Learning from substitutions in a minibinder against a GNAT-family acetyltransferase

The target was a GNAT-family acetyltransferase from Cyanobacteriota, and the sequence used may be only one domain of it.

Target sequence: MAIAVVRSELSAYDFAIRSIRETVFVTEQGVPVELEMDERDAVCKHVLALVDDYPAGTARLDVLKDGKIGRLAVLTSFRRRGLGRLLMQEIEAIGHEHQLPYLWCHAQKTAVPFYQSIGYSIAGSDFIEAGILHCKMKKHLGEDWVQGSQ

Starting binder sequence: MITLKEFLDEILEQLKNNGDVDIDEEVELEEGDDPVRISLSFDKDESPKEFFDKLFDDFQKIWKAAKKYSPEAADAIFALQFRFVKEIDKVLQ

A model of the two together, with the target as the first chain:
């Protein structure tokens, strides 16, 4: 089993990313299709996880919105294999390349334990977005571990 | 009415021969099923992005129809579209 995370530089990757997002958010979670695709897609950095060349997961990073993470999705049959963590490693690498001091997201409440496991902290009250309960989460990139990271 | 394989082969053939695509066909996924009406039009002066957006809409129709039969059929469509779009990228290079 070969796992790779690639940055979206091909139309085939864009196509797979759209398909994964529709499956997870629209079909599985019931997000209205017109809300799933938005104008930020054109300016975001997108990553795609491949398992033996099968497109299995995706995430995006909006560098221009101070490092907003969004659209993290893994197809049901590929969950609990560490793909979410690998996707986020690549997203954070992009954030470092753009010298972002932190990354943040509006995490679905069910995803909070996942984000905490990779170093994100809750940074705000719960709210509803697209009919689903969320909260803001944040992780400082490149923050010096000398200040108590131990 | 044509099969999915014939539909995909026709897209590639038109792109290779003319640089344009003009297809309006009923596509049968399984024998005896209601066909899916697919229309795809691409002019060589349009951007590749416009083509892929239209193709995505077509594949969404096909994927939804396949999903009604089984999760396995839907997974097969998903894998097929990924491989097919790679082939289209090569032709448009």
């Amino acid at each position: 089993m070969a796992i790779a995370v690639v940055r979206s530089e091909l139309s085939a990757y864009d196509f797979a990313i759209r398909s994964i997002r529709e499956t997870v958010f629209v079909t599985e979670q019931g997000v209205p299709v017109e809300l799933e695709m938005d104008e930020r897609d054109a300016v975001c950095k997108h990553v795609l996880a491949l398992v033996d060349d099968y497109p299995a997961g995706t995430a995006r990073l909006d560098v221009l919105k101070d490092g907003k993470i969004g659209r993290l999705a893994v197809l049901t049959s590929f969950r609990r294999r560490g793909l979410g963590r690998l996707l986020m490693q690549e997203i954070e690498a992009i954030g470092h390349e753009h010298q972002l001091p932190y990354l943040w997201c509006h995490a679905q409440k069910t995803a909070v334990p996942f984000y905490q496991s990779i170093g994100y902290s809750i940074a705000g009250s719960d709210f509803i977005e697209a009919g689903i309960l969320h909260c803001k989460m944040k992780k400082h990139l490149g923050e010096d571990w000398v200040q108590g990271s131990q | 009415m044509i099969t999915l394989k014939e539909f995909l082969d026709e897209i590639l053939e038109q792109l290779k021969n003319n640089g344009d695509v003009d297809i309006d066909e009923e596509v049968e996924l399984e024998e005896g099923d209601d066909p899916v009406r697919i229309s795809l039009s691409f002019d060589k002066d349009e951007s590749p992005k416009e083509f892929f957006d239209k193709l995505f809409d077509d594949f969404q129709k096909i994927w939804k129809a396949a999903k009604k039969y089984s999760p396995e059929a839907a997974d097969a469509i998903f894998a097929l579209q990924f491989r097919f779009v790679k082939e289209i990228d090569k032709v448009l290079q």

All structures and outcomes here were computed by a prediction model, not measured, and real binding may differ.

The first candidate carried W63L+F78W+F82L+V85I. In the starting design, the first incumbent, W63 sat on the binder's second helix against the target's T27. The other three lay on the third helix: F78 against S19, I20, Y54, P55 and L75, F82 against A12, Y13, A16, L50 and P55, and V85 against A12 and F15. W63L+F78W+F82L+V85I vs. the incumbent, in predicted binding: advantage to the incumbent, which stayed in place. The model found no dependable placement for the new side chains. Changing the size of four buried nonpolar groups at once may have spoiled their fit, but the set cannot show which one mattered.

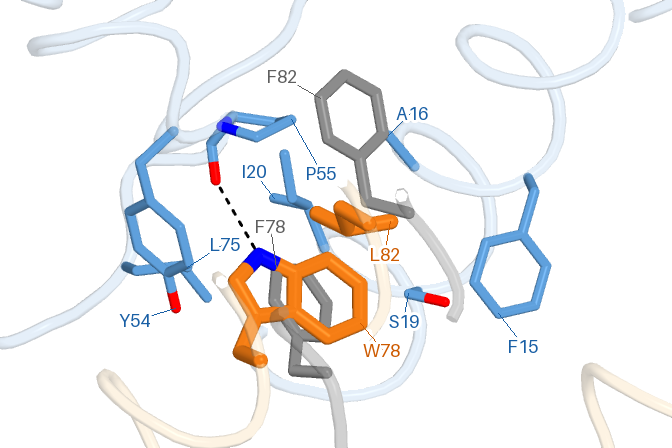
Close-up of F78W and F82L, with the old side chains gray, the new ones orange and the target's residues blue, including F15, A16, Y54 and P55. Here and below, any dashes link polar atoms that lie close in one sampled model; the text counts only contacts that most of the models share.

The next candidate changed one residue, S39N, on the binder's second strand. S39 had no lasting contact with the target. Against the target, the S39N variant was predicted to perform better than the incumbent, and it became the new incumbent. N39 did not touch the target either. Elsewhere, the binder's F78 gained F15 and A16 but lost I20 and L75, while the binder's L55 lost F15. These shifts do not clearly explain the gain.

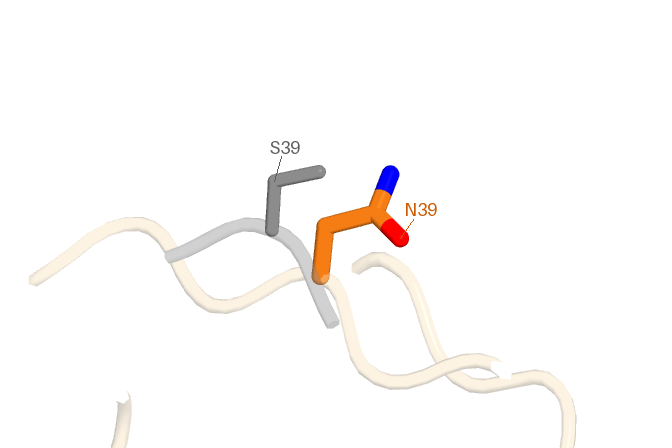
Close-up of S39N, with no target residue near enough to be drawn.

F82Y+D89I came next, both on the third helix. F82 lay among the target's A12, Y13, A16, L50 and P55, while D89 made only slight contact with L10 and S11. Substitution set F82Y+D89I, predicted standing against the incumbent: it underperformed by a large margin and was dropped. Neither new side chain had a reliable modelled position. One possible reason is that tyrosine brought a polar hydroxyl into a largely nonpolar contact, but D89I removed a charge in the same step, so the effects cannot be separated.

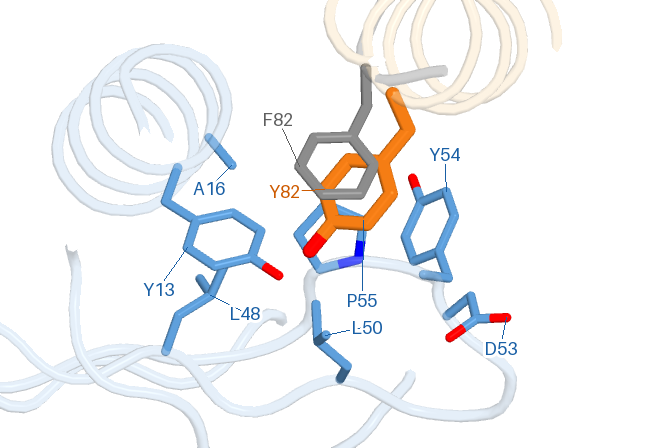
Close-up of F82Y, laid onto the earlier design's pose, near the target's Y13, A16, L50 and P55.

The next candidate combined D75V+F78Y, again on the third helix. D75 only grazed the target's Y54, while F78 contacted F15, A16, S19, Y54 and P55. D75V+F78Y vs. the incumbent, in predicted binding: large advantage to the incumbent, which was kept. The model gave no trustworthy pose for either replacement. The added hydroxyl at 78 may have suited its mostly nonpolar surroundings poorly, though the loss of the acid at 75 could equally have contributed.

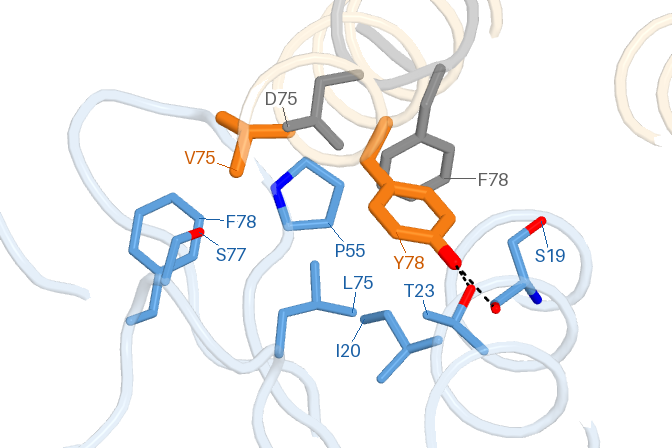
Close-up of F78Y and D75V near the target's S19, I20, P55 and L75.

K64R+V85L followed. On the second helix, K64 formed a salt bridge with the target's E22; on the third, V85 touched A12. Against the target, the K64R+V85L variant was predicted to perform far better than the incumbent, and it took over that role. R64 kept the salt bridge, and L85 touched both A12 and F15. W63 also gained contact with S19, and D89 gained contact with S11, including a hydrogen bond to its backbone. The larger leucine probably helped by covering more nonpolar surface, but arginine's share remained unknown.

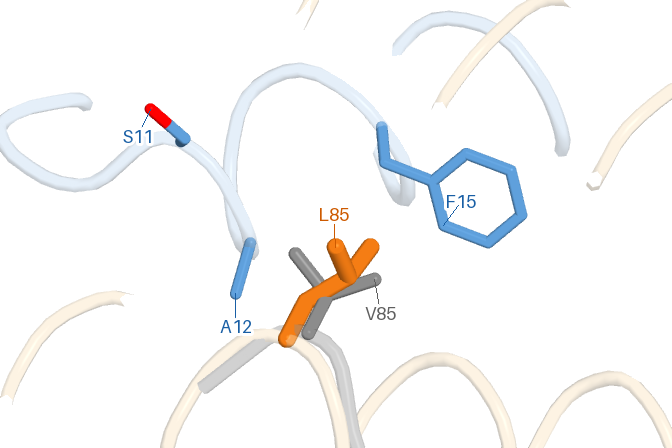
Close-up of V85L near the target's S11, A12 and F15.

A single substitution, K86F, was tried next. K86, on the third helix, rested against the target's A12. Substitution K86F, predicted standing against the incumbent: it underperformed and was not carried forward. F86 reached L10, A12 and Y13, so its own contacts increased. Meanwhile W63 lost E22, and D89 lost its packing against L10 and S11. The bulky ring may have cost more at neighboring positions than it gained at its own.

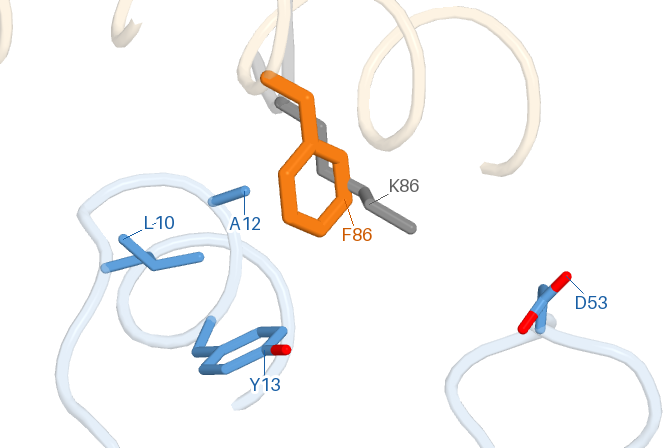
Close-up of K86F near the target's L10, A12 and Y13.

F59Y+F78L then changed both helices. F59, on the second, lay against the target's F15; F78, on the third, touched F15, A16, S19, Y54 and P55. F59Y+F78L vs. the incumbent, in predicted binding: large advantage to the incumbent, which remained. Y59 still met F15, but L78 kept only S19 and P55. A new salt bridge between the binder's D53 and the target's R18 did not rescue the candidate. The smaller, non-aromatic leucine probably left the site underfilled, although F59Y may also have played a part.

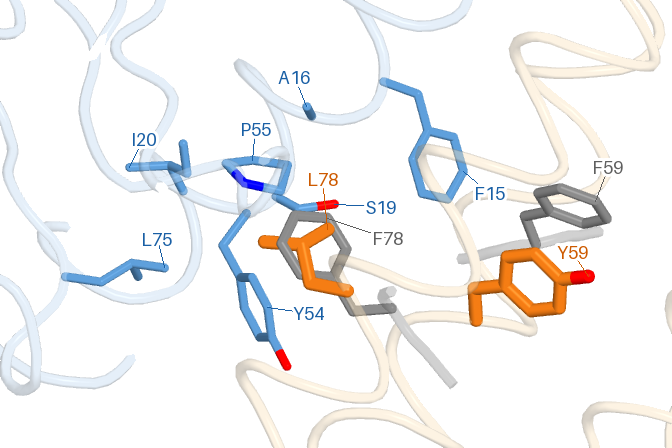
Close-up of F78L and F59Y near the target's F15, A16, Y54 and P55.

The next set was Q60Y+K67H+L85Y+D89K. Q60 came only marginally close to the target's F15, R18 and E22, and K67 hydrogen-bonded to T27. L85 covered A12 and F15, while D89 met L10 and S11 and hydrogen-bonded to the backbone of S11 and A12. Against the target, the Q60Y+K67H+L85Y+D89K variant was predicted to perform far worse than the incumbent, so the incumbent stayed. None of the four replacements had a settled pose. D89K reversed the charge where an acid had made hydrogen bonds, a plausible source of trouble, but three other changes came with it.

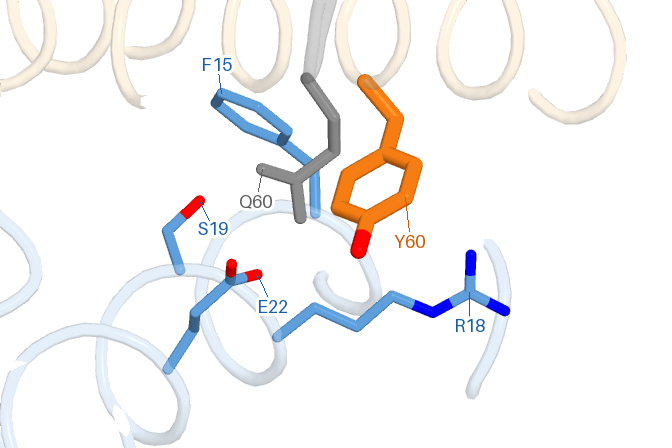
Close-up of Q60Y near the target's F15, R18, S19 and E22.

F56Y was tested alone. F56, on the second helix, touched the target's F15 and R18. Substitution F56Y, predicted standing against the incumbent: it underperformed and was set aside. Y56 kept both contacts. Q60 even gained a hydrogen bond to S19, and F82 gained L48, while D89 lost its packing against S11. The contacts do not settle the reason; the extra polar hydroxyl beside F15 may have been unfavorable.

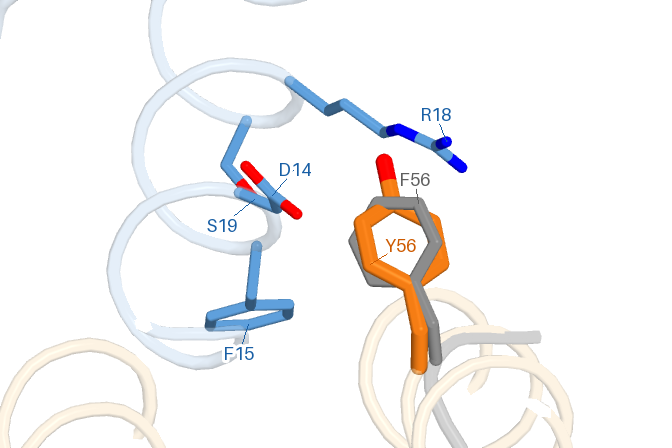
Close-up of F56Y near the target's D14, F15, R18 and S19.

I38V+D57K+Q60M+Y69Q came next. I38, on the second strand, and D57 and Y69, on the second helix, had no lasting target contact. Q60, also on that helix, was only loosely near F15, R18 and E22. I38V+D57K+Q60M+Y69Q vs. the incumbent, in predicted binding: advantage to the variant, which became the new incumbent. M60 now lay against F15, and K67 gained a salt bridge with E22, while A79 lost Y54 and F82 lost L50. Nonpolar methionine plausibly suited the aromatic F15 better than glutamine did, but the set does not isolate it.

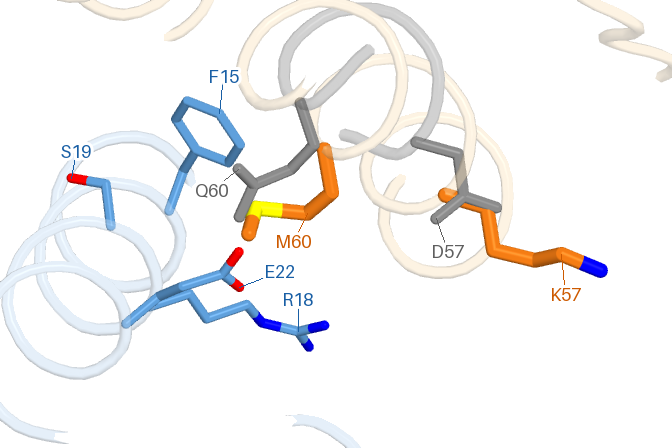
Close-up of Q60M and D57K near the target's F15, R18, S19 and E22.

Q81M+K86M followed on the third helix. Q81 touched the target's F15, and K86 made slight contact with A12. Against the target, the Q81M+K86M variant was predicted to perform far worse than the incumbent, which was retained. M81 still met F15, and M86 reached L10 and A12, but D89 lost its hydrogen bond to the side chain of S11. Extra nonpolar contact evidently did not make up for the change; losing that polar link may be part of the reason.

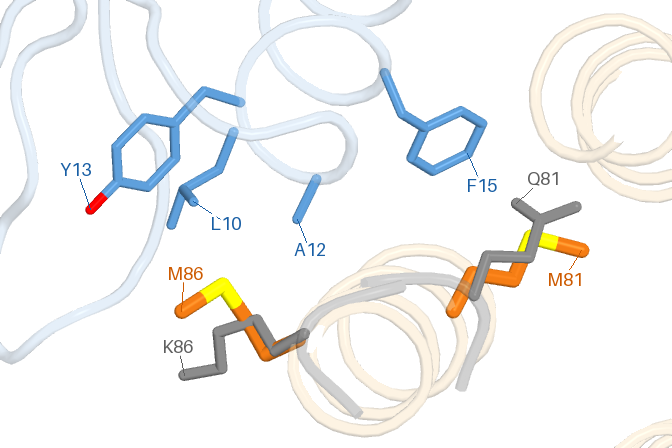
Close-up of K86M and Q81M near the target's L10, A12, Y13 and F15.

The next candidate was Q81F+D89S. Q81 lay against F15. D89 touched L10 and S11, with hydrogen bonds to the backbone of S11 and A12 and to the side chain of S11. Substitution set Q81F+D89S, predicted standing against the incumbent: it underperformed by a wide margin and was rejected. The model placed neither new side chain with confidence. Serine is shorter than aspartate and uncharged, so it may have replaced those hydrogen bonds poorly, but the larger ring at 81 is an equally open explanation.

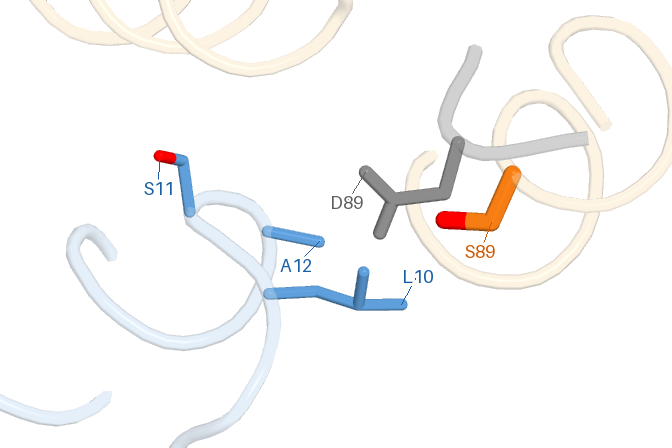
Close-up of D89S near the target's L10, S11 and A12.

F56K+Q81F+F82Q+D89W was next. F56 met S11, D14, F15 and R18; Q81 met F15; F82 met A12, Y13, A16 and P55; and D89 held its contacts with L10, S11 and A12. F56K+Q81F+F82Q+D89W vs. the incumbent, in predicted binding: large advantage to the incumbent, which was unchanged. No new side chain had a dependable pose. The set put polar groups in place of two nonpolar rings and a bulky ring in place of an acid, a likely mismatch, though no single change can be blamed.

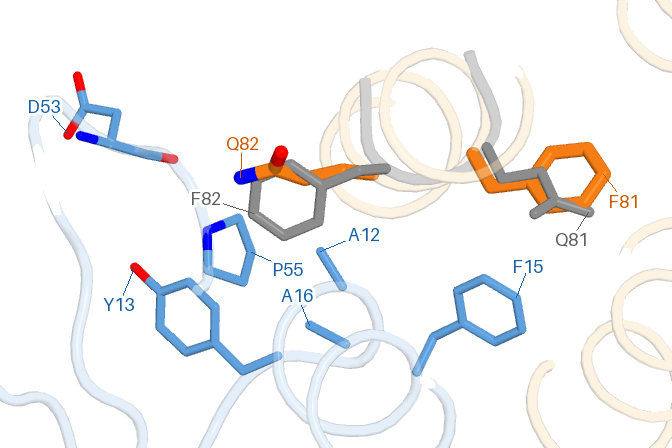
Close-up of F82Q and Q81F, laid onto the earlier design's pose, near the target's A12, F15, A16 and P55.

F59Y+D75G+F78L+L85I was then tried. F59 touched F15, D75 only brushed Y54, F78 covered F15, A16, S19, Y54 and P55, and L85 met A12 and F15. Against the target, the F59Y+D75G+F78L+L85I variant was predicted to perform far worse than the incumbent, which held its place. The modelled positions of all four replacements were uncertain. Reduced side-chain size at 78 may again have weakened the nonpolar contact, but the other changes leave this unproven.

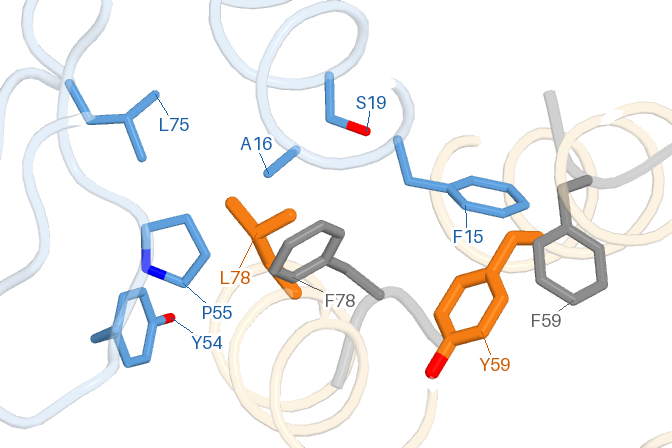
Close-up of F78L and F59Y near the target's F15, A16, Y54 and P55.

D20K+E72A changed a loop residue and a third-helix residue, neither with a lasting target contact. Substitution set D20K+E72A, predicted standing against the incumbent: it underperformed and was not adopted. K20 and A72 made no lasting contact either. Both substitutions removed a negative charge, but the contacts do not explain the result.

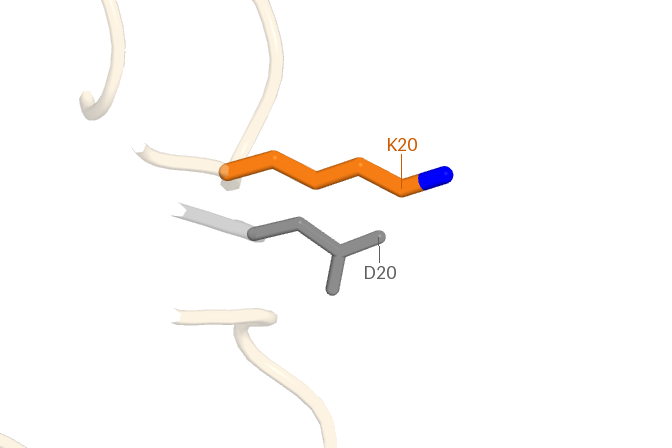
Close-up of D20K, with no target residue near enough to be drawn.

The overall best was therefore the incumbent carrying S39N+K64R+V85L+I38V+D57K+Q60M+Y69Q, predicted to bind far better than the starting design.

Best binder sequence: MITLKEFLDEILEQLKNNGDVDIDEEVELEEGDDPVRVNLSFDKDESPKEFFDKLFKDFMKIWRAAKKQSPEAADAIFALQFRFLKEIDKVLQ

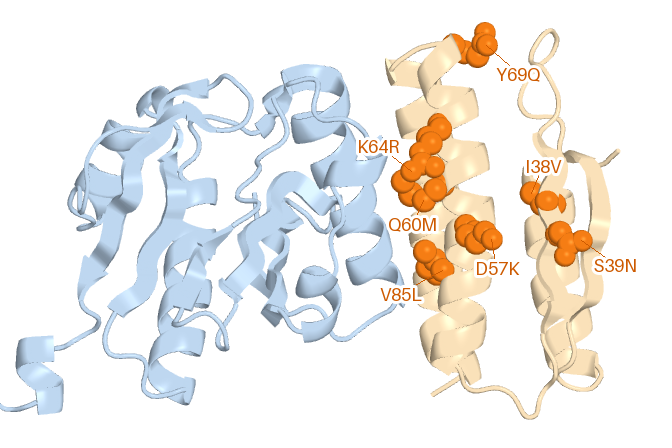
The whole final complex, with the target pale blue, the binder pale orange and the side chains that differ from the start shown as orange spheres.

Taken together, the predictions favored a nonpolar binder surface around the target's F15, framed by a few well-placed charges. Phenylalanine was favored at 56, where tyrosine alone did worse. It was also retained at 59, 78 and 82, where every alternative lost, though always alongside other substitutions. Leucine at 85 and methionine at 60 appeared in improved sets and touched F15, so medium-sized nonpolar side chains looked suitable there. Tryptophan stayed at 63, where leucine was tried only within a losing set.

Near the target's E22, the predictions favored basic side chains at 64 and 67. At 89, aspartate hydrogen-bonded with S11 and A12; isoleucine, lysine, serine and tryptophan all appeared in losing sets, so keeping the acid was the safer choice. Glutamine at 81 and lysine at 86 were also best kept: phenylalanine alone at 86 did worse despite touching more of the target, and the other replacements at these two positions lost in combination.

The main things to avoid were polar replacements for the buried rings, smaller side chains at 78, and added bulk at 86 that might disturb its neighbors. Positions away from the target deserved attention too: S39N alone was predicted to help without touching it, for reasons the contacts did not reveal.